The target is a gamma-glutamylcyclotransferase AIG2-like domain-containing protein from Deferribacter.

Target sequence: MLIDKLFVYGLLKKGYPNYSLIEPYIITSIDAYTFGSLYMINDKHPAYIKSGNNKIEGTLYFISNTKIIFKILDYIEQGYKREVTTVYDKDNNEYLAWIYTYLGNLKDAKLLPEGKFTKKYL

Starting nanobody, numbered sequentially along the chain: QVQLQESGGGLVQAGGSLRLSCAVSGSDFSFTLFGWYRQAPGKQREFVASILNNGGKIYRDSVKGRFTISRDNAKNTVYLQMNSLKPEDTAVYYCNAHKFDLSGGVELSDYWGQGTQVTVSS

Predicted structure:
């Protein structure tokens, strides 16, 4: 199944440190959300966990050249797995999209109770 | 002051070859990945090739078998060997470099060169 959408909640968002890596592949984007839990790891990077029922805010990218960019992102996002989830736009339309789910431990992680990563955490 | 400087572009007949160079100055050449992108007039910039710091190479399908990316750590230089050139390869070619902390996929730096023109005549 070809899925050409990626939901990002962290450093790949526009205006964030990793954006330049993905920008050449973005056709368009919309604000979107999914459900789960969001943490900060080591005060450096956010981590999405599929369990939980918090609203997790982010950006849904419609992307080109998915075979290329996912090879790059899978290499860069060591410690995460790429999996499919359902995301929703502001009108609650549903999309299937890839998301990077954190695989590490949460021993010293800090929950983001509002489910939104912003520059204040950097 | 990290700088990336492309060279080796020019005018070549279809079927010919060029070798592009991307010289890196102002850094210890410890980047996680280098990439070549190209942009033709009126088109979006598109991926051409990338080399990862583990030695992995990724190519756009249309250049596989014709282009080879490589790096020379002693000369702080990344190369794109372009063989069997076609008129559709005409573009400005840009190199870029990204450095990540791979423990969390956090971009530490990214840089783009200013580009070198490649023109392939029929």
């Amino acid at each position: 199944m070809l899925i050409d959408k990626l939901f990002v909640y962290g450093l790949l968002k526009k205006g964030y440190p990793n954006y330049s890596l993905i920008e050449p592949y973005i056709i368009t984007s919309i604000d979107a959300y999914t459900f789960g839990s969001l943490y900060m790891i080591n005060d450096k990077h956010p981590a999405y966990i599929k369990s939980g029922n918090n609203k997790i805010e982010g950006t849904l990218y419609f992307i080109s050249n998915t075979k290329i960019i996912f090879k790059i992102l899978d290499y860069i996002e060591q410690g995460y797995k790429r999996e499919v989830t359902t995301v929703y736009d502001k009108d609650n339309n549903e999309y299937l999209a890839w998301i990077y789910t954190y695989l590490g431990n949460l021993k010293d992680a800090k929950l983001l109770p509002e489910g939104k990563f912003t520059k204040k955490y950097l | 002051q990290v700088q990336l400087q492309e060279s080796g572009g020019g005018l070549v007949q279809a079927g010919g070859s060029l070798r592009l160079s991307c010289a890196v100055s102002g850094s210890d050449f410890s980047f996680t990945l280098f990439g070549w992108y190209r942009q033709a007039p009126g088109k979006q910039r598109e991926f051409v090739a990338s080399i990862l710091n583990n030695g992995g190479k990724i190519y756009r399908d249309s250049v596989k078998g014709r282009f080879t990316i490589s790096r020379d750590n002693a000369k702080n230089t990344v190369y794109l060997q372009m063989n069997s050139l076609k008129p559709e390869d005409t573009a400005v070619y840009y190199c870029n470099a990204h450095k990540f902390d791979l423990s969390g996929g956090v971009e530490l730096s990214d840089y783009w060169g200013q580009g070198t023109q490649v023109t392939v005549s029929s």

Every structure and outcome here comes from computational prediction rather than laboratory measurement.

## Round 1: E107L

With E107L in the binder's CDR3, the modelled interface improves. The glutamate lies against target loop residues P17 and N18 and hydrogen-bonds to target S20. Leucine gives up that bond but keeps the packing and a backbone hydrogen bond to N18. A nonpolar side chain probably suits the proline ring better and avoids the cost of partly burying a charge. L107 enters the baseline.

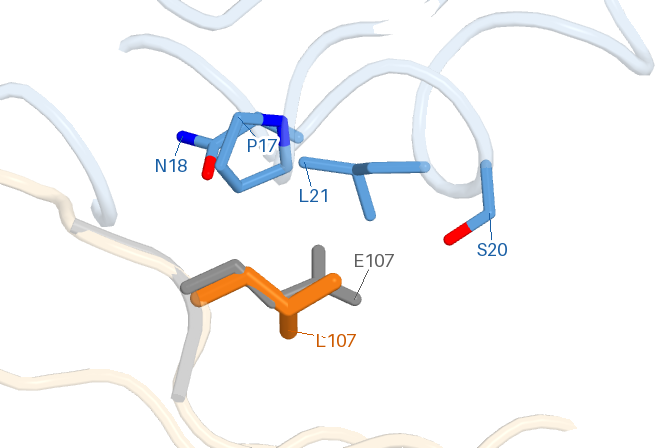
E107L beside target P17, N18, S20 and L21, with the old side chain in gray, the new one in orange and target residues in blue. Throughout, dashed lines are the polar contacts of just the one model drawn; the text goes by what most predictions agree on, which may be fewer bonds.

## Round 2: L107W

L107W is expected to make a much weaker binder. Tryptophan still meets target P17 and reaches the target's terminal L122, but loses leucine's packing and backbone bond with N18, which pass to binder L108. That transfer suggests the large ring pushes CDR3 out of position. The baseline keeps L107.

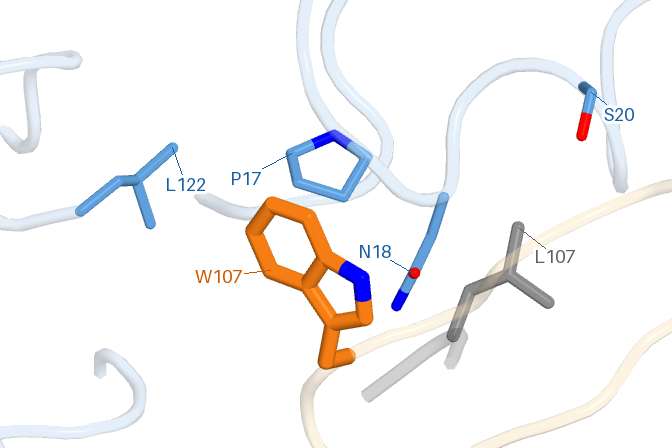
L107W with target P17, N18, S20 and L122.

## Round 3: G56T

In CDR2, G56T is predicted to be tolerated, with no clear gain. Glycine makes no consistent contact with the target, and threonine only grazes target K71. The position seems too peripheral for this small addition to matter, and G56 stays.

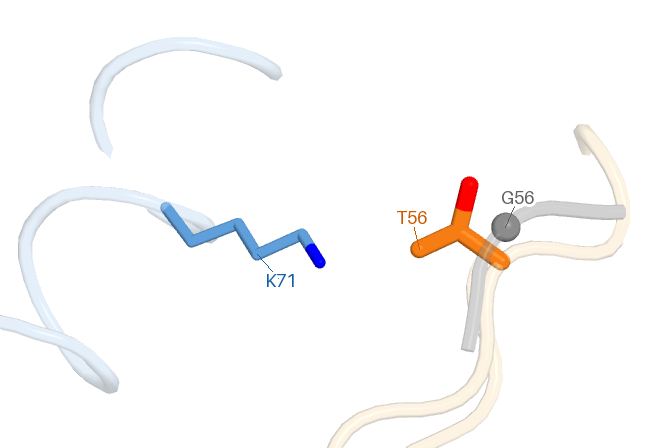
G56T near target K71.

## Round 4: H98Y

The CDR3 replacement H98Y is predicted to be advantageous. Histidine rests against L21 in a target helix. Tyrosine preserves that contact and adds a hydrogen bond to the backbone of target S20, although binder Y37 loses its bond to target Y25. The longer aromatic side chain plausibly covers the leucine while bringing a hydroxyl within reach of the main chain. Y98 joins L107 in the baseline.

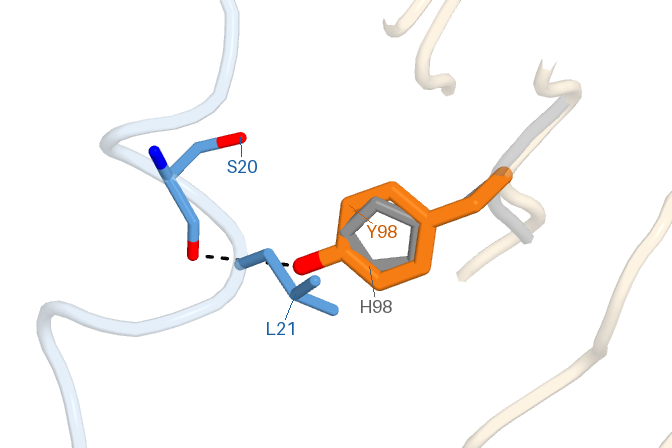
H98Y alongside target S20 and L21.

## Round 5: V106F

The modelled interface deteriorates with V106F in CDR3. Valine contacts target L11, whereas phenylalanine contacts both L11 and P17. The contacts alone do not explain the decline, though the ring may fit awkwardly between these loop residues. Touching more of the target is no guarantee of a better design, and V106 is retained.

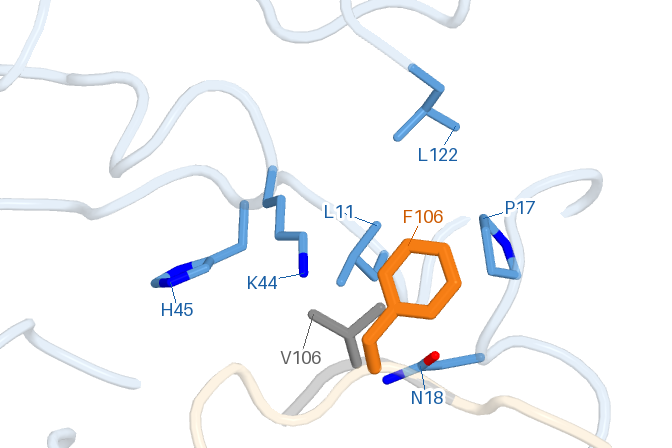
V106F among target L11, P17, N18, K44 and H45.

## Round 6: I58W

I58W, in CDR2, is predicted to be severely damaging. Isoleucine and tryptophan both lie against I68 and K71 on a target helix, so no lost partner accounts for the result. One possibility is that the broad, rigid indole crowds a surface that accommodates the compact isoleucine. I58 remains in the baseline.

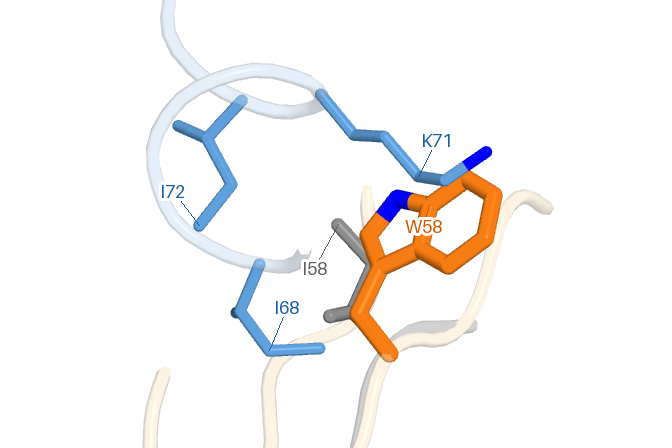
I58W against target I68, K71 and I72.

## Round 7: Y98D

The design carrying Y98D is expected to be a weaker binder. Aspartate loses tyrosine's hydrogen bond to the target S20 backbone and only brushes L21, while binder L107 loses its packing against target N18. A short, charged side chain is probably a poor cover for a hydrophobic leucine, which both histidine and tyrosine reach with a ring. Y98 is kept.

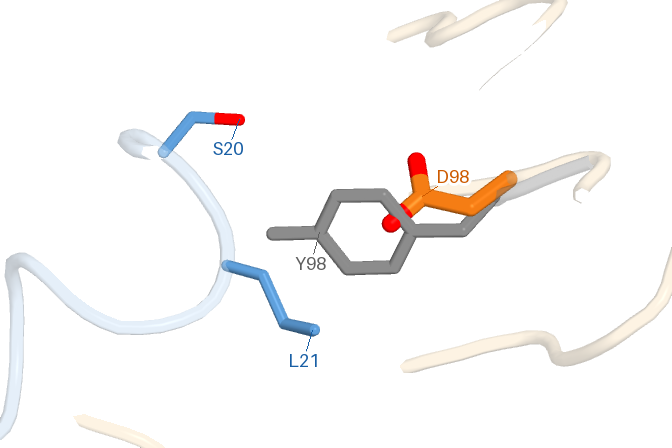
Y98D beside target S20 and L21.

## Round 8: G105A

G105A leaves the modelled interface about as good as the baseline. This CDR3 residue hydrogen-bonds to target N18 through its backbone, and alanine keeps the bond while adding contact with target H45. Binder F100, L102 and V106 lose their respective contacts with target L21, I76 and L11, and new contacts form elsewhere. The gains and losses appear to balance, and G105 stays.

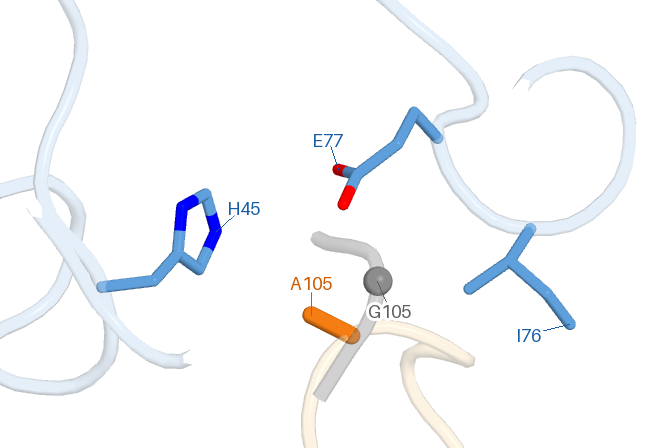
G105A with target H45, I76 and E77.

## Round 9: N53I

Replacement N53I in CDR2 is predicted to be damaging. Asparagine hydrogen-bonds to target Y75, but the isoleucine side chain cannot form such a bond and makes only glancing contact. A polar interaction thus seems to be surrendered with little packing in return. The baseline retains N53.

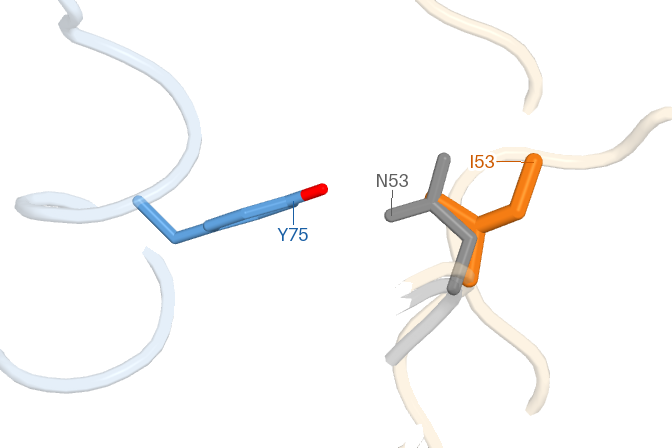
N53I next to target Y75.

## Round 10: F100V

F100V, in CDR3, is predicted to be tolerated. Phenylalanine bridges target L21 and I76, whereas the shorter valine reaches only I76. Binder L107 now contacts L21, and binder N54 gains a backbone hydrogen bond to target Y75, which may compensate. An aromatic ring appears dispensable here, but valine brings no clear benefit and is not carried forward.

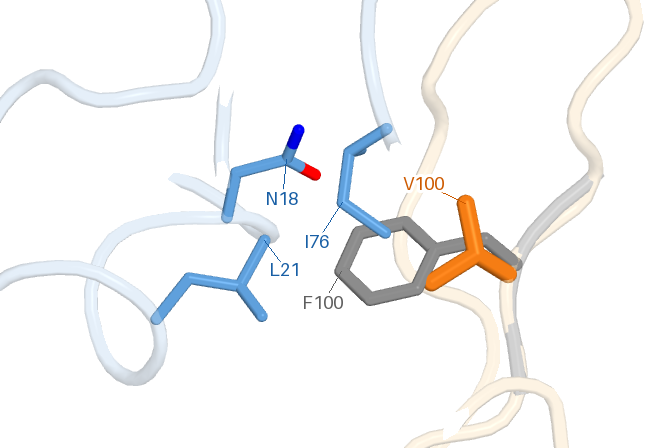
F100V with target N18, L21 and I76.

## Round 11: G104N

With G104N in CDR3, the modelled interface deteriorates. Glycine only skims target H45 and E77, while asparagine settles against H45. The added contact does not explain the loss; perhaps the loop needs a backbone shape that glycine adopts more easily. G104 is kept.

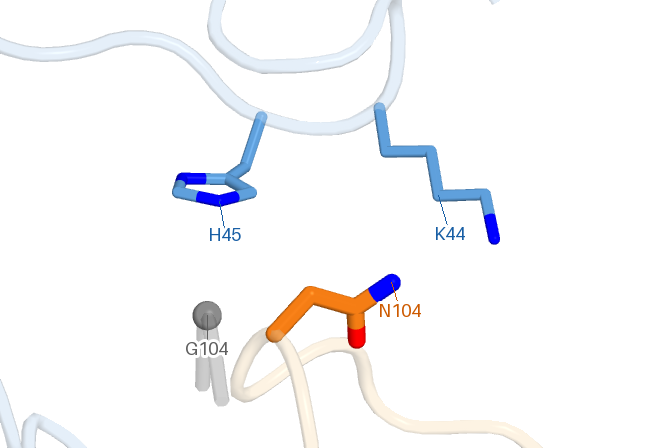
G104N near target K44 and H45.

## Round 12: S103F

S103F is expected to give a weaker binder. At this CDR3 position, serine and phenylalanine alike make only marginal contact with target H45, so the contacts offer no clear cause. The hydrophobic ring may simply be left exposed without a partner. The baseline keeps S103.

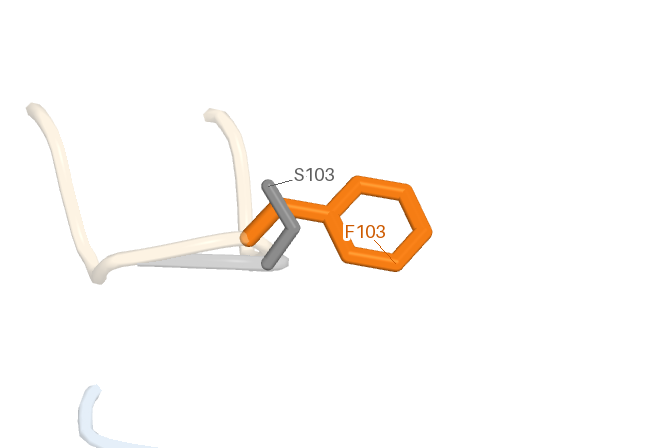
S103F, with no target residue close enough to be drawn.

## Round 13: G105S

The predicted effect of G105S is roughly neutral. Like alanine, serine preserves glycine's backbone bond to target N18 and adds contact with H45, and the same hydrophobic contacts of binder F100, L102 and V106 give way as others form. Either small side chain seems acceptable, consistent with a position that works mainly through its backbone. G105 remains.

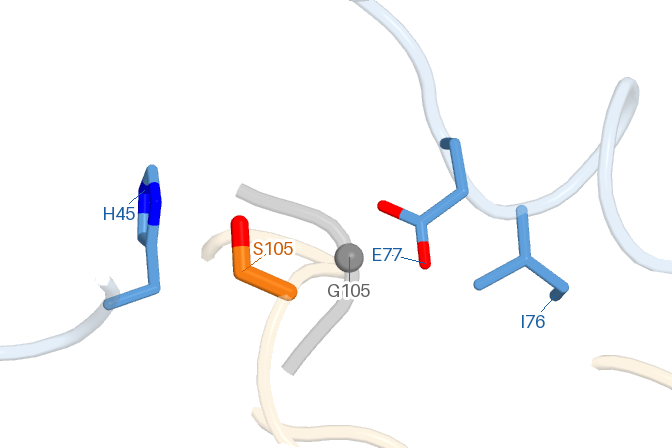
G105S with target H45, I76 and E77.

## Round 14: N53F

The modelled interface deteriorates with N53F. Asparagine's hydrogen bond to target Y75 disappears, and phenylalanine only grazes the tyrosine instead of stacking against it. Since isoleucine behaves similarly, the likely requirement here is a hydrogen-bonding group, for which neither nonpolar shape substitutes. N53 stays in the baseline.

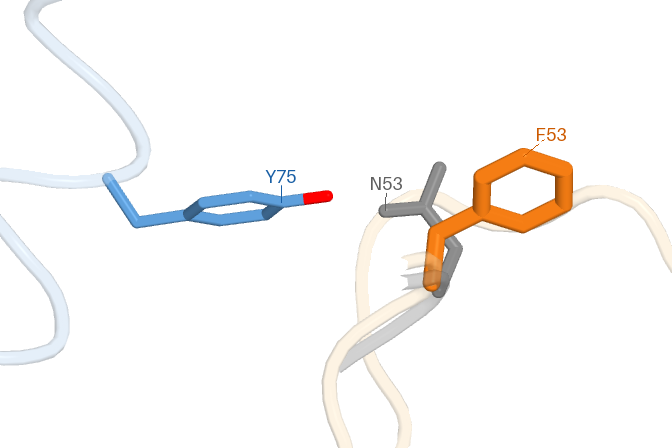
N53F next to target Y75.

## Round 15: F100P

F100P is expected to produce a far weaker binder. Phenylalanine's contacts with target L21 and I76 vanish, and proline finds no lasting partner. Further along CDR3, L102 loses target I76, G105 loses its backbone bond to N18, and V106 loses L11. Because valine is tolerated here, smaller size alone is an unlikely cause. Proline restricts the backbone and lacks an amide hydrogen, so it probably distorts the loop. F100 is retained.

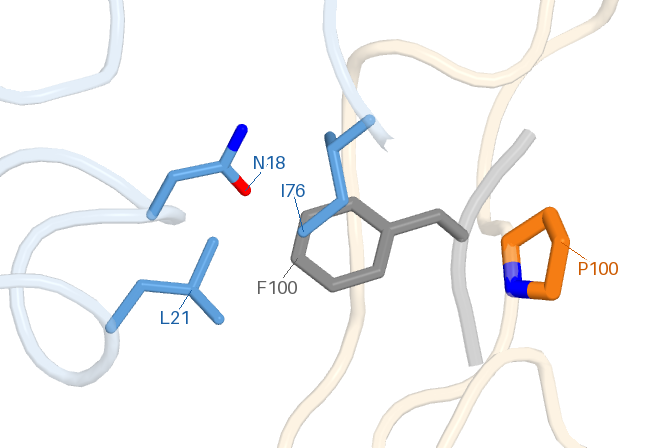
F100P with target N18, L21 and I76.

## Round 16: D110E

The CDR3 replacement D110E is predicted to be advantageous. Both aspartate and glutamate hydrogen-bond to target S20, so the partner and the charge are unchanged. The extra methylene may let the carboxylate reach the serine with better geometry, although the contacts do not establish this. E110 joins L107 and Y98 in the baseline.

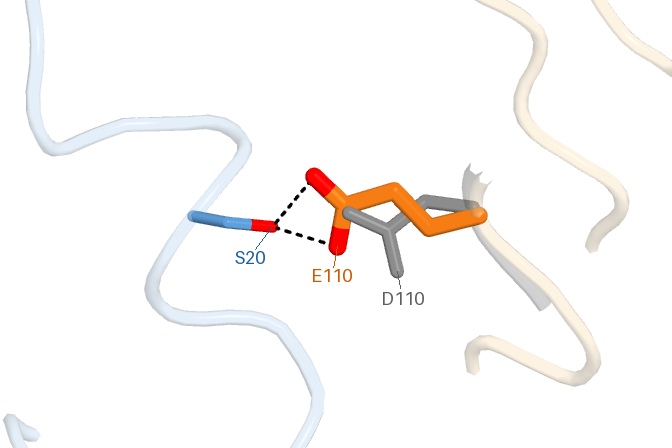
D110E beside target S20.

## Round 17: L107V

L107V is expected to make a weaker binder. Valine keeps leucine's contacts with target P17 and N18, including the backbone bond, and binder Y98 gains a hydrogen bond to target S20. No lost partner explains the decline, but the shorter, beta-branched side chain may fill the space less well. Taken with glutamate and tryptophan, this suggests that size and shape matter here as well as hydrophobicity. L107 stays.

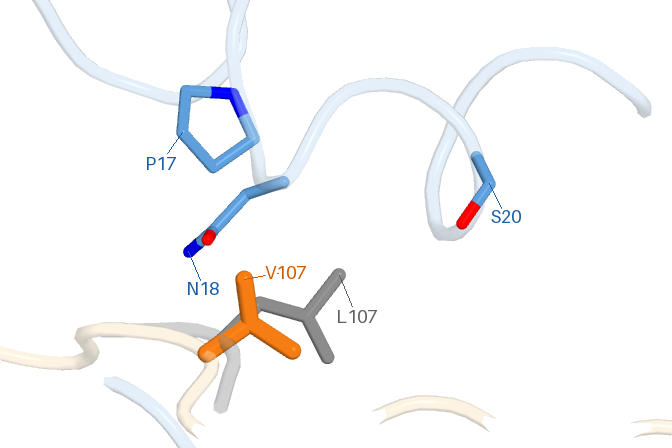
L107V with target P17, N18 and S20.

## What the target wants from a binder

The best design combines E107L, H98Y and D110E. Its interface is modelled with confidence, and it is expected to be a much stronger binder than the starting nanobody.

Final sequence: QVQLQESGGGLVQAGGSLRLSCAVSGSDFSFTLFGWYRQAPGKQREFVASILNNGGKIYRDSVKGRFTISRDNAKNTVYLQMNSLKPEDTAVYYCNAYKFDLSGGVLLSEYWGQGTQVTVSS

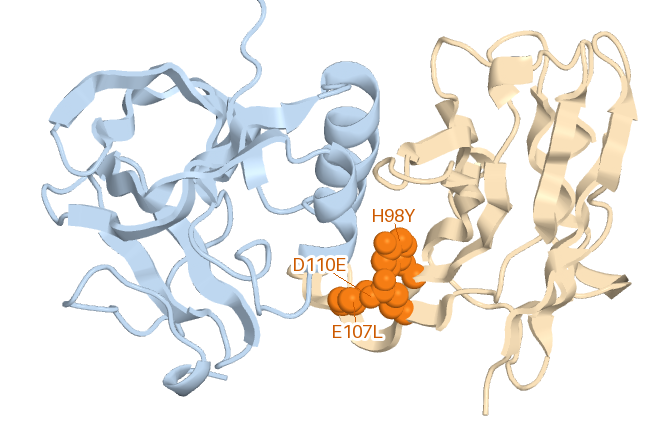
The final complex, with the target in pale blue, the binder in pale orange and the side chains that differ from the start as orange spheres.

Around target P17, N18, S20 and L21, the predictions favor a closely fitted CDR3: leucine at binder position 107, tyrosine at 98 and glutamate at 110 to hydrogen-bond to S20. In the final model Y98 contacts L21 without its earlier bond to S20, so its packing may be the more dependable contribution. The backbones of binder residues 105 and 107 bond to N18, and 105 accepts glycine, alanine or serine. Binder position 100 accepts phenylalanine or valine against target I76, while valine is preferred to phenylalanine at 106, beside target L11.

Along the target helix running from I68 to I76, the predictions favor isoleucine at binder position 58 and a hydrogen-bonding asparagine at 53, facing Y75. Binder T32, L52 and N54 also contact Y75, L102 meets I76, and framework F47 lies against Y25 and I68, though no replacement tests these residues.

The predictions argue most strongly against tryptophan at binder positions 58 and 107 and proline at 100. They also disfavor valine at 107, aspartate at 98, isoleucine or phenylalanine at 53, and enlarging S103 to phenylalanine or G104 to asparagine. Overall, they favor side chains matched in length and polarity to an existing contact over bulk added to reach more of the target.